The target is a DNA-binding protein from Candidatus Shapirobacteria.

Target sequence: MIKPEKGIFFDGHIFDAHKFVSDIIRTADESIILIDNYIDDSVLTLFSKRNRNVRVTIFTKEISKQLSLDMDKYNTRYPLIKAIEFKHSHDRFLIIDNKEVYHFGASLKDLCKKWVAFSKFDKEAFNLLDKLEQL

Starting minibinder: SLIMDLRRVVKQGRRLLREGKFDEFDQLMKDENAYLMEKYRDSPEAQQEVAQVISALKFEKVSILLQ

The two are predicted to dock like this:
């Protein structure tokens, strides 16, 4: 199981970024939430790798006609994905089982195309924020 | 020091979130990231801690807005 604390995808080189994200998706047992303003069919295909009965919700700034058509096509063949408009974030988060959070420096559709940092955190990261605020 | 810088960012960021001042929060995160990345340009370890704190604060904003 791949759970790196931090990683870098080098711009101009094709890494196995798709495999990396697919492996993260395979670790989910209950739910996946993606927050990302730029969703296309390549991003939807990543979720076909999830375990059965894993719920997926995508929060994105706009559900375009093209995205709606891509979602309809995906949902006829694969377990359903819900999409919800959410205009209040410019950041990309992938949340696994409401427990592990991955913060990416680029949209999932662009991970292979440029240098991207990510962070992984859980409850311990929020404990750190509490400690910093107190003292 | 780095700890004092991070403490300042957390306190100010969380205050803005509690007050519902999300645009000011976004600006603070942008400004503090730029400032602290330059201040600690010679310490990748410090830059990583800054990034972690800012990422966690940004997620706290998202968590509030999704409720």
């Amino acid at each position: 199981m791949i759970k790196p604390e931090k990683g870098i995808f080098f711009d101009g080189h094709i890494f196995d970024a798709h495999k990396f994200v697919s492996d993260i998706i395979r670790t989910a047992d209950e739910s996946i939430i993606l927050i990302d303003n730029y969703i296309d069919d390549s991003v939807l295909t990543l979720f076909s790798k999830r375990n059965r009965n894993v719920r997926v919700t995508i929060f994105t700034k706009e559900i375009s006609k093209q995205l709606s058509l891509d979602m309809d096509k995906y949902n006829t063949r694969y377990p359903l994905i819900k999409a919800i408009e959410f205009k209040h974030s410019h950041d990309r988060f992938l949340i696994i089982d409401n427990k592990e959070v991955y913060h990416f420096g680029a949209s999932l559709k662009d991970l292979c195309k440029k240098w991207v940092a990510f962070s992984k955190f859980d409850k311990e990261a929020f404990n750190l924020l509490d400690k910093l605020e107190q003292l | 020091s780095l700890i004092m810088d991070l403490r300042r960012v957390v306190k100010q960021g969380r205050r803005l979130l509690r007050e519902g001042k999300f645009d000011e929060f976004d600006q603070l995160m942008k400004d503090e990231n730029a400032y602290l990345m330059e201040k600690y340009r010679d310490s990748p370890e410090a830059q990583q801690e800054v990034a972690q704190v800012i990422s966690a604060l940004k997620f706290e904003k998202v968590s509030i807005l999704l409720q």

All structures and binding effects described here are predicted by computation, and none is measured in a laboratory.

The first variant is V10->K/A56->M/K58->N. The binder's V10 rests against target L129, L132 and E133, its A56 touches L129, and its K58 forms a salt bridge with D91. The prediction for this variant is that it binds the target worse. No reliable placement emerges, so the new contacts are unknown. Crowding near L129 and loss of the charge pair are both plausible causes.

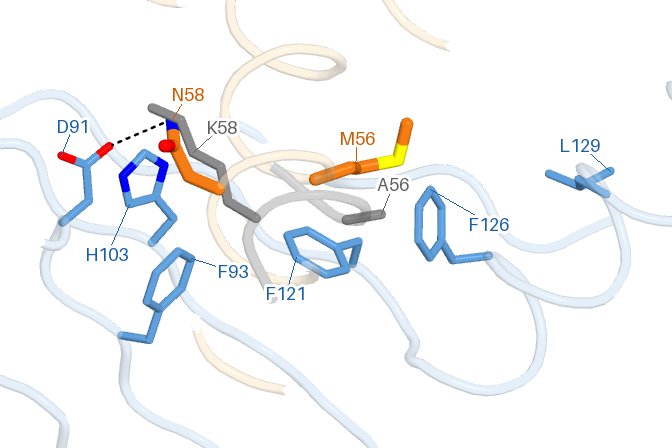
Binder changes K58->N/A56->M near target D91, F126 and L129, with old side chains gray, new ones orange and target residues blue. Dashes in these pictures mark polar contacts in a single prediction; the text follows the consensus of the predictions, so the two can differ.

V62->T/L65->Q alters the binder's third helix, where V62 touches target F93 and L65 lies against F86 and H88. With these changes applied, predicted binding goes up, and the variant becomes the working design. T62 reaches target F86 as well as F93, Q65 keeps the leucine's partners, and binder Q52 gains a hydrogen bond to the backbone of target K120. This aromatic patch apparently accepts neutral polar groups, though neither change is tested alone.

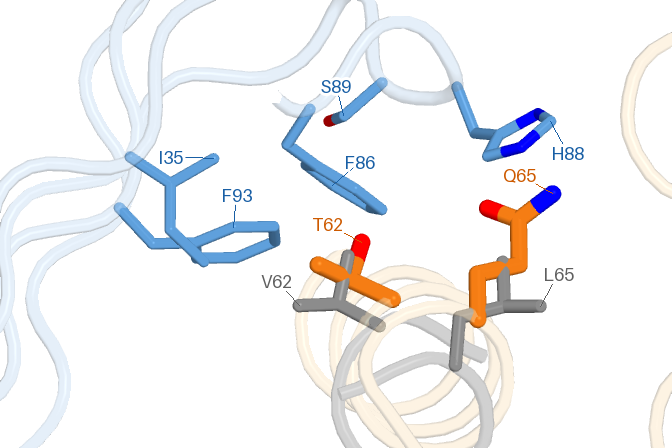
Binder changes V62->T/L65->Q beside target F86, H88 and F93.

K58->R/F59->D/E60->V replaces consecutive binder residues. K58 pairs with target D91, F59 sits among target F93, I95, V101, F121 and F126, and E60 touches F126. Compared with the working design, this binder shows a large loss of predicted affinity. It cannot be placed with confidence. The likeliest cause is aspartate, whose charge would be costly to bury in a hydrophobic pocket.

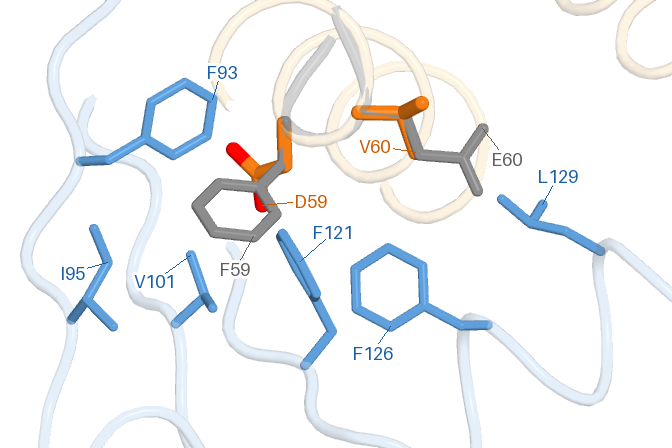
Binder changes F59->D/E60->V, overlaid on the working design's pose, with target F93, F121 and F126.

L6->I/V10->I/R14->Q falls in the binder's first helix. L6 touches target L132, V10 touches L129 and L132, and R14 lies on L129 while pairing with D130 and E133. Set against the working design, the computed result is weaker binding. The binder shifts, none of the new residues holds a lasting contact, and its R18 loses a salt bridge to target E133. Altered packing, the missing charge or both may dislodge this helix.

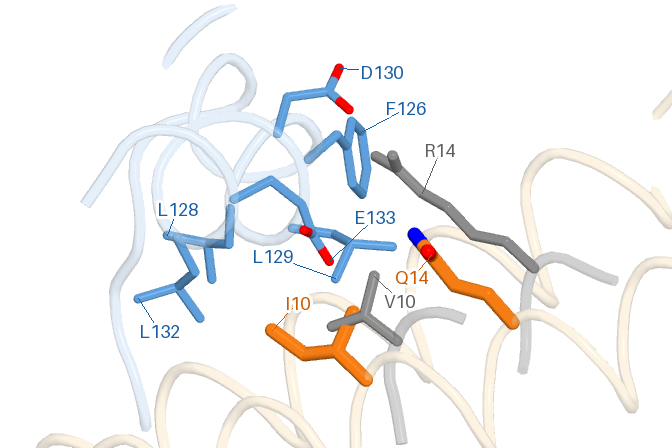
Binder changes V10->I/R14->Q with target L129, D130, L132 and E133.

S55->Q lengthens a binder serine that hydrogen-bonds to target H103 and fits against H103 and F121. Were this change made, binding would be expected to suffer. Glutamine still touches H103 but hydrogen-bonds to target S119 instead and leaves F121, while binder Q52 loses its bond to K120. A small side chain seems to fit this spot better.

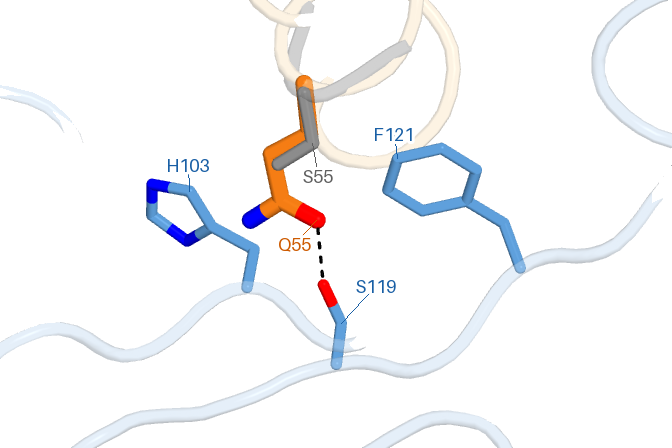
Binder change S55->Q with target H103, S119 and F121.

K58->V/F59->M replaces the binder lysine paired with target D91 and the phenylalanine in the hydrophobic pocket. Here the prediction is that the variant binds less well. V58 touches target D91, F93 and H103 but cannot form a salt bridge, and M59 keeps the pocket contacts except V101. Either the lost charge or the less complete filling could account for the result.

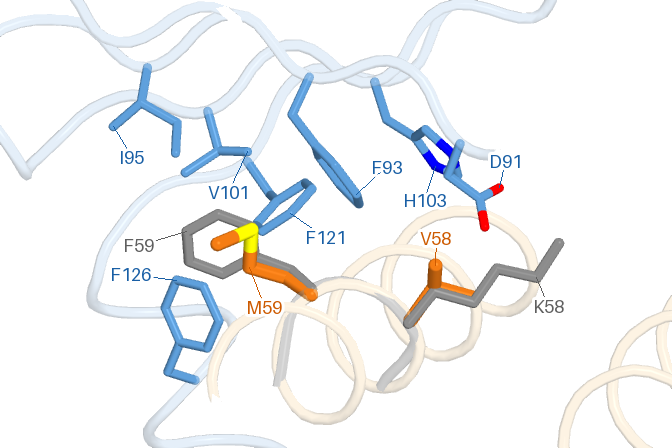
Binder changes K58->V/F59->M with target D91, F93, V101 and H103.

L57->E/F59->N puts polar groups where binder L57 meets target L129 and binder F59 fills the pocket. If these changes are applied, predicted binding falls steeply. No dependable bound arrangement is found. Both changes remove nonpolar surface facing nonpolar target residues, which probably leaves much less to gain from excluding water.

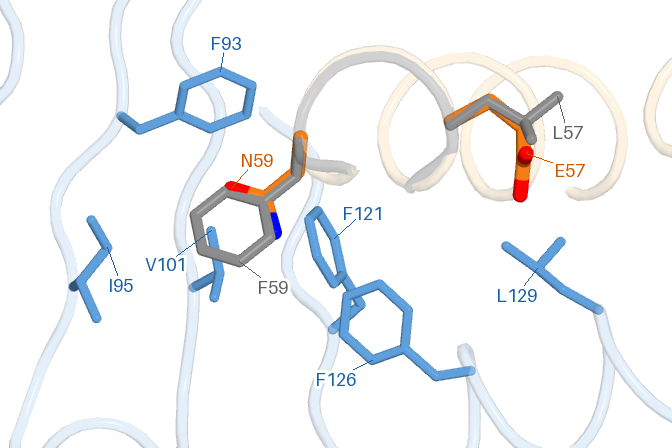
Binder changes L57->E/F59->N, overlaid on the working design's pose, with target F93, F121 and L129.

In R7->K/Q47->K/E49->M, only the binder's R7 starts with steady contacts, touching target L132 and L135 and hydrogen-bonding to the L135 backbone. Relative to the working design, the variant shows a gain in predicted affinity, and it is carried forward. K7 preserves the arginine's interactions, K47 makes no lasting contact, and M49 only grazes target L128. Binder Q52 loses its bond to K120. These contacts do not explain the gain.

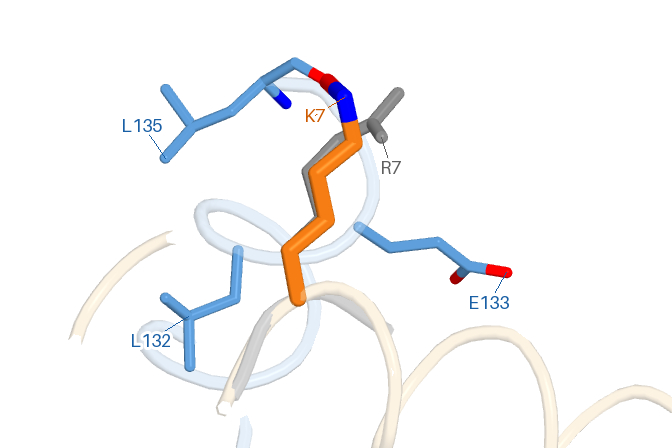
Binder change R7->K with target L132, E133 and L135.

S63->M enlarges a third-helix serine that has no regular partner on the target. Against the working design, computed binding is about equivalent, and the change is not adopted here. Methionine just brushes target I35 and I95, perhaps too lightly to bury useful surface.

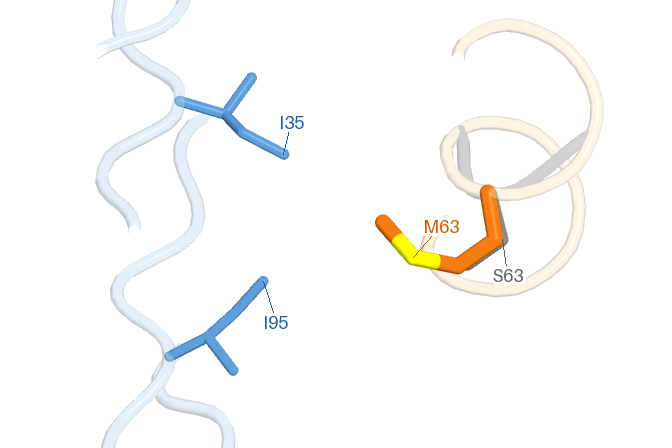
Binder change S63->M with target I35 and I95.

K58->E reverses the charge of the binder residue paired with target D91. If this change were made, binding would be expected to weaken severely. Glutamate stays against D91, bringing negative charges together, and binder S55 loses contact with target F121. Attraction has presumably become repulsion, and this lone change gives the clearest evidence that charge matters at position 58.

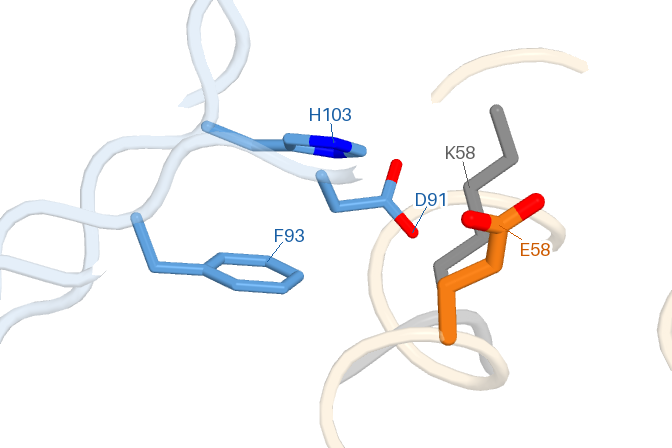
Binder change K58->E with target D91, F93 and H103.

K11->F/L57->M/F59->Y alters binder residues that touch target E133, target L129 and the hydrophobic pocket, respectively. For this variant the prediction is poorer binding. M57 and Y59 retain their predecessors' partners, but F11 finds none. Binder K7 also leaves target L132, and binder E60 leaves F126. The tyrosine hydroxyl may be unwelcome in the pocket, although the first-helix losses could matter as much.

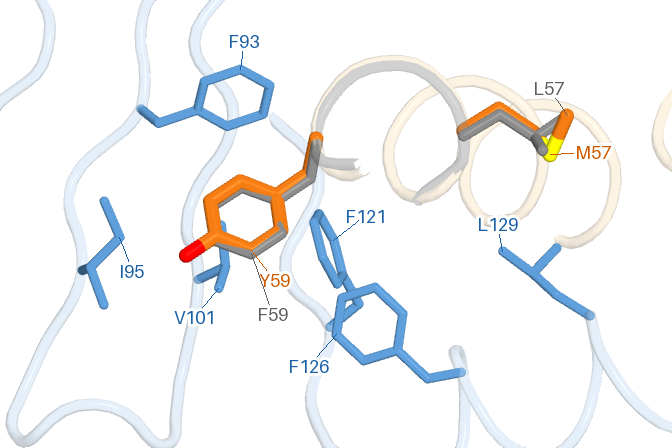
Binder changes L57->M/F59->Y with target F93, V101, F126 and L129.

R14->Q/R18->Q/F59->L neutralizes binder R14, paired with target D130 and E133, and binder R18, paired with E133, while shrinking the pocket residue. With these changes in place, modelled binding goes down. The salt bridges vanish, Q14 scarcely reaches target L129, and L59 misses target I95 and F126. Weaker charge attraction and an underfilled pocket are both reasonable explanations.

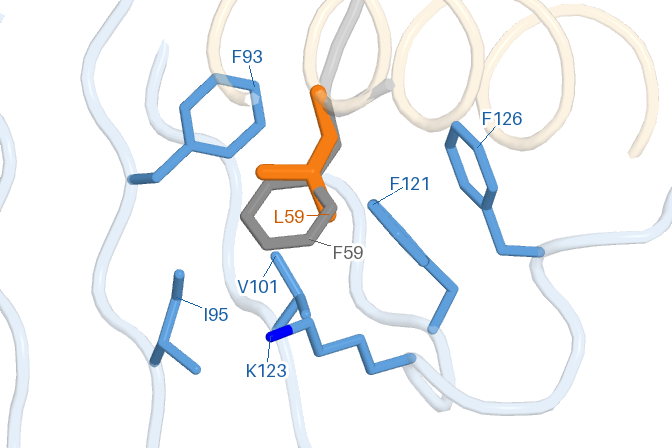
Binder change F59->L with target F93, I95, V101, F121 and F126.

Q65->D places an acid where the binder's glutamine lies against target F86 and H88. In comparison with the working design, this binder loses predicted affinity. Aspartate keeps the same neighbors, and binder Q52 regains its bond to target K120, so lost contacts offer no explanation. A short, charged side chain may be harder to strip of water beside these rings.

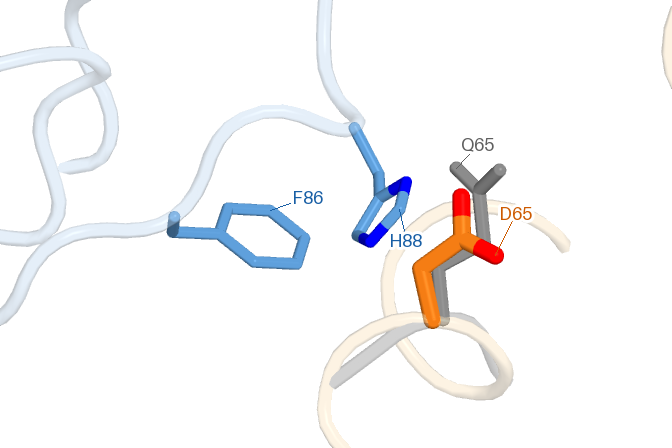
Binder change Q65->D with target F86 and H88.

E60->Q removes the charge from a binder residue resting on target F126. With the working design as reference, computed binding comes out worse. Glutamine gives up F126 and only skims target L129. Since the glutamate shows no salt bridge, lost packing is a plausible reason.

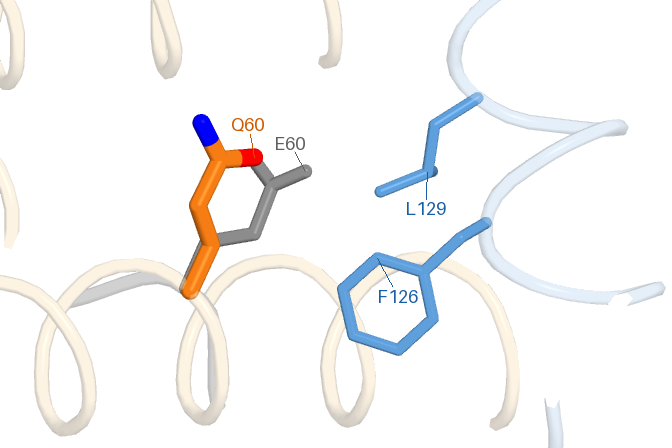
Binder change E60->Q with target F126 and L129.

Q52->L puts a nonpolar side chain at a third-helix position touching target A125. Were this change made, binding would be expected to improve, and it joins the working design. Leucine keeps A125 and adds target F121, probably extending the hydrophobic contact around the pocket that holds binder F59.

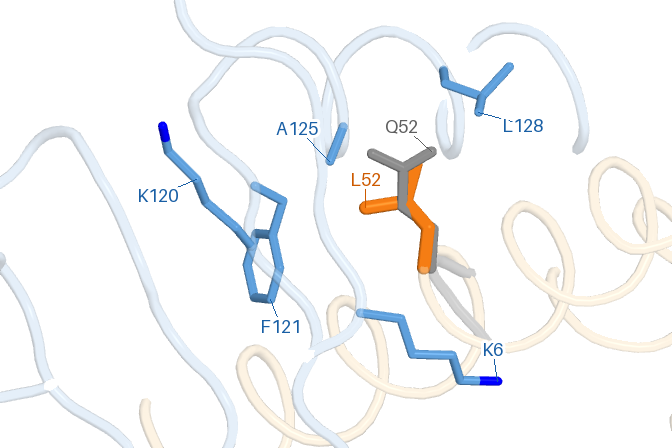
Binder change Q52->L with target K120, F121 and A125.

D26->S/P44->A/S63->M changes binder residues with no steady hold on the target, D26 in the second helix and the others in the third. The prediction is that this variant binds better, and it becomes the working design. S26 and A44 remain without lasting contacts, M63 again brushes target I35 and I95, and binder K61 recovers a hydrogen bond to the target H88 backbone. Because S63->M alone made little difference earlier, an indirect effect on the binder's helices is possible, but the contacts do not settle the cause.

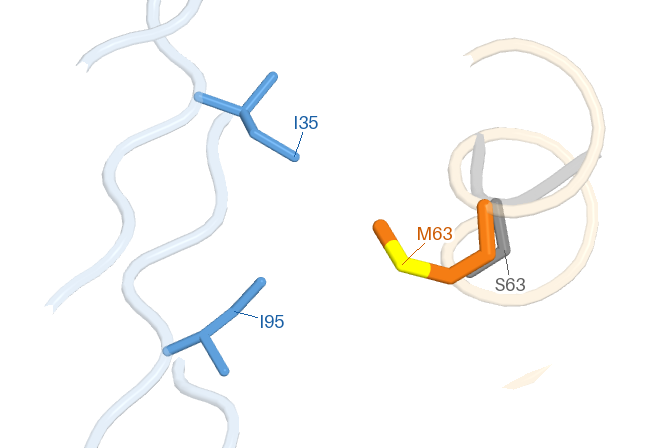
Binder change S63->M beside target I35 and I95.

L52->M/L57->V/F59->E alters the binder leucines touching target F121 and L129, together with the pocket phenylalanine. If these changes are applied, predicted binding drops sharply. The complex is too uncertain for new contacts to be assigned. As in the variants carrying aspartate or asparagine at position 59, a strongly polar group facing the pocket is the leading suspect.

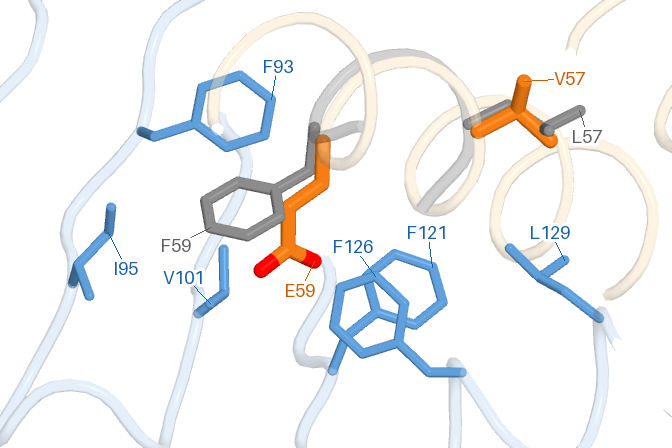
Binder changes L57->V/F59->E, overlaid on the working design's pose, with target F93, F121 and L129.

The best design overall carries R7->K/D26->S/P44->A/Q47->K/E49->M/Q52->L/V62->T/S63->M/L65->Q and is predicted to bind far better than the starting minibinder.

Final sequence: SLIMDLKRVVKQGRRLLREGKFDEFSQLMKDENAYLMEKYRDSAEAKQMVALVISALKFEKTMIQLQ

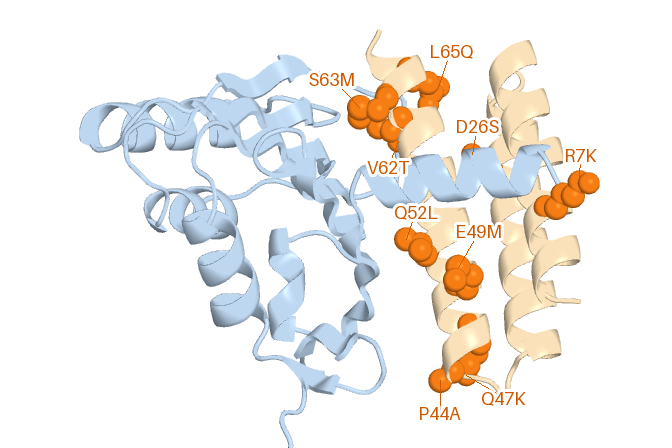
The whole final complex, with the target pale blue, the binder pale orange and side chains that differ from the start as orange spheres.

The predictions favor a binder whose third helix sets F59 into the pocket formed by target F93, I95, V101, F121 and F126. Every variant replacing this ring fares worse, especially with an acid or asparagine, although each also carries other changes. Nearby, single changes support leucine at binder position 52 against target F121, a small serine at 55 beside H103, a positive lysine at 58 opposite D91, and glutamate at 60 against F126. Neutral T62 and Q65 on the binder suit the patch around target F86, H88 and F93, while A56 and L57 cover L129.

On the first helix, the predictions favor keeping binder L6 and V10 against target L132, K7 at the L135 backbone, and positive R14 and R18 facing the acidic patch of D130 and E133, though this evidence comes from combined changes. They argue against acids at binder positions 58, 59 and 65, a longer glutamine at 55, and combinations that give up the salt bridges flanking the hydrophobic center.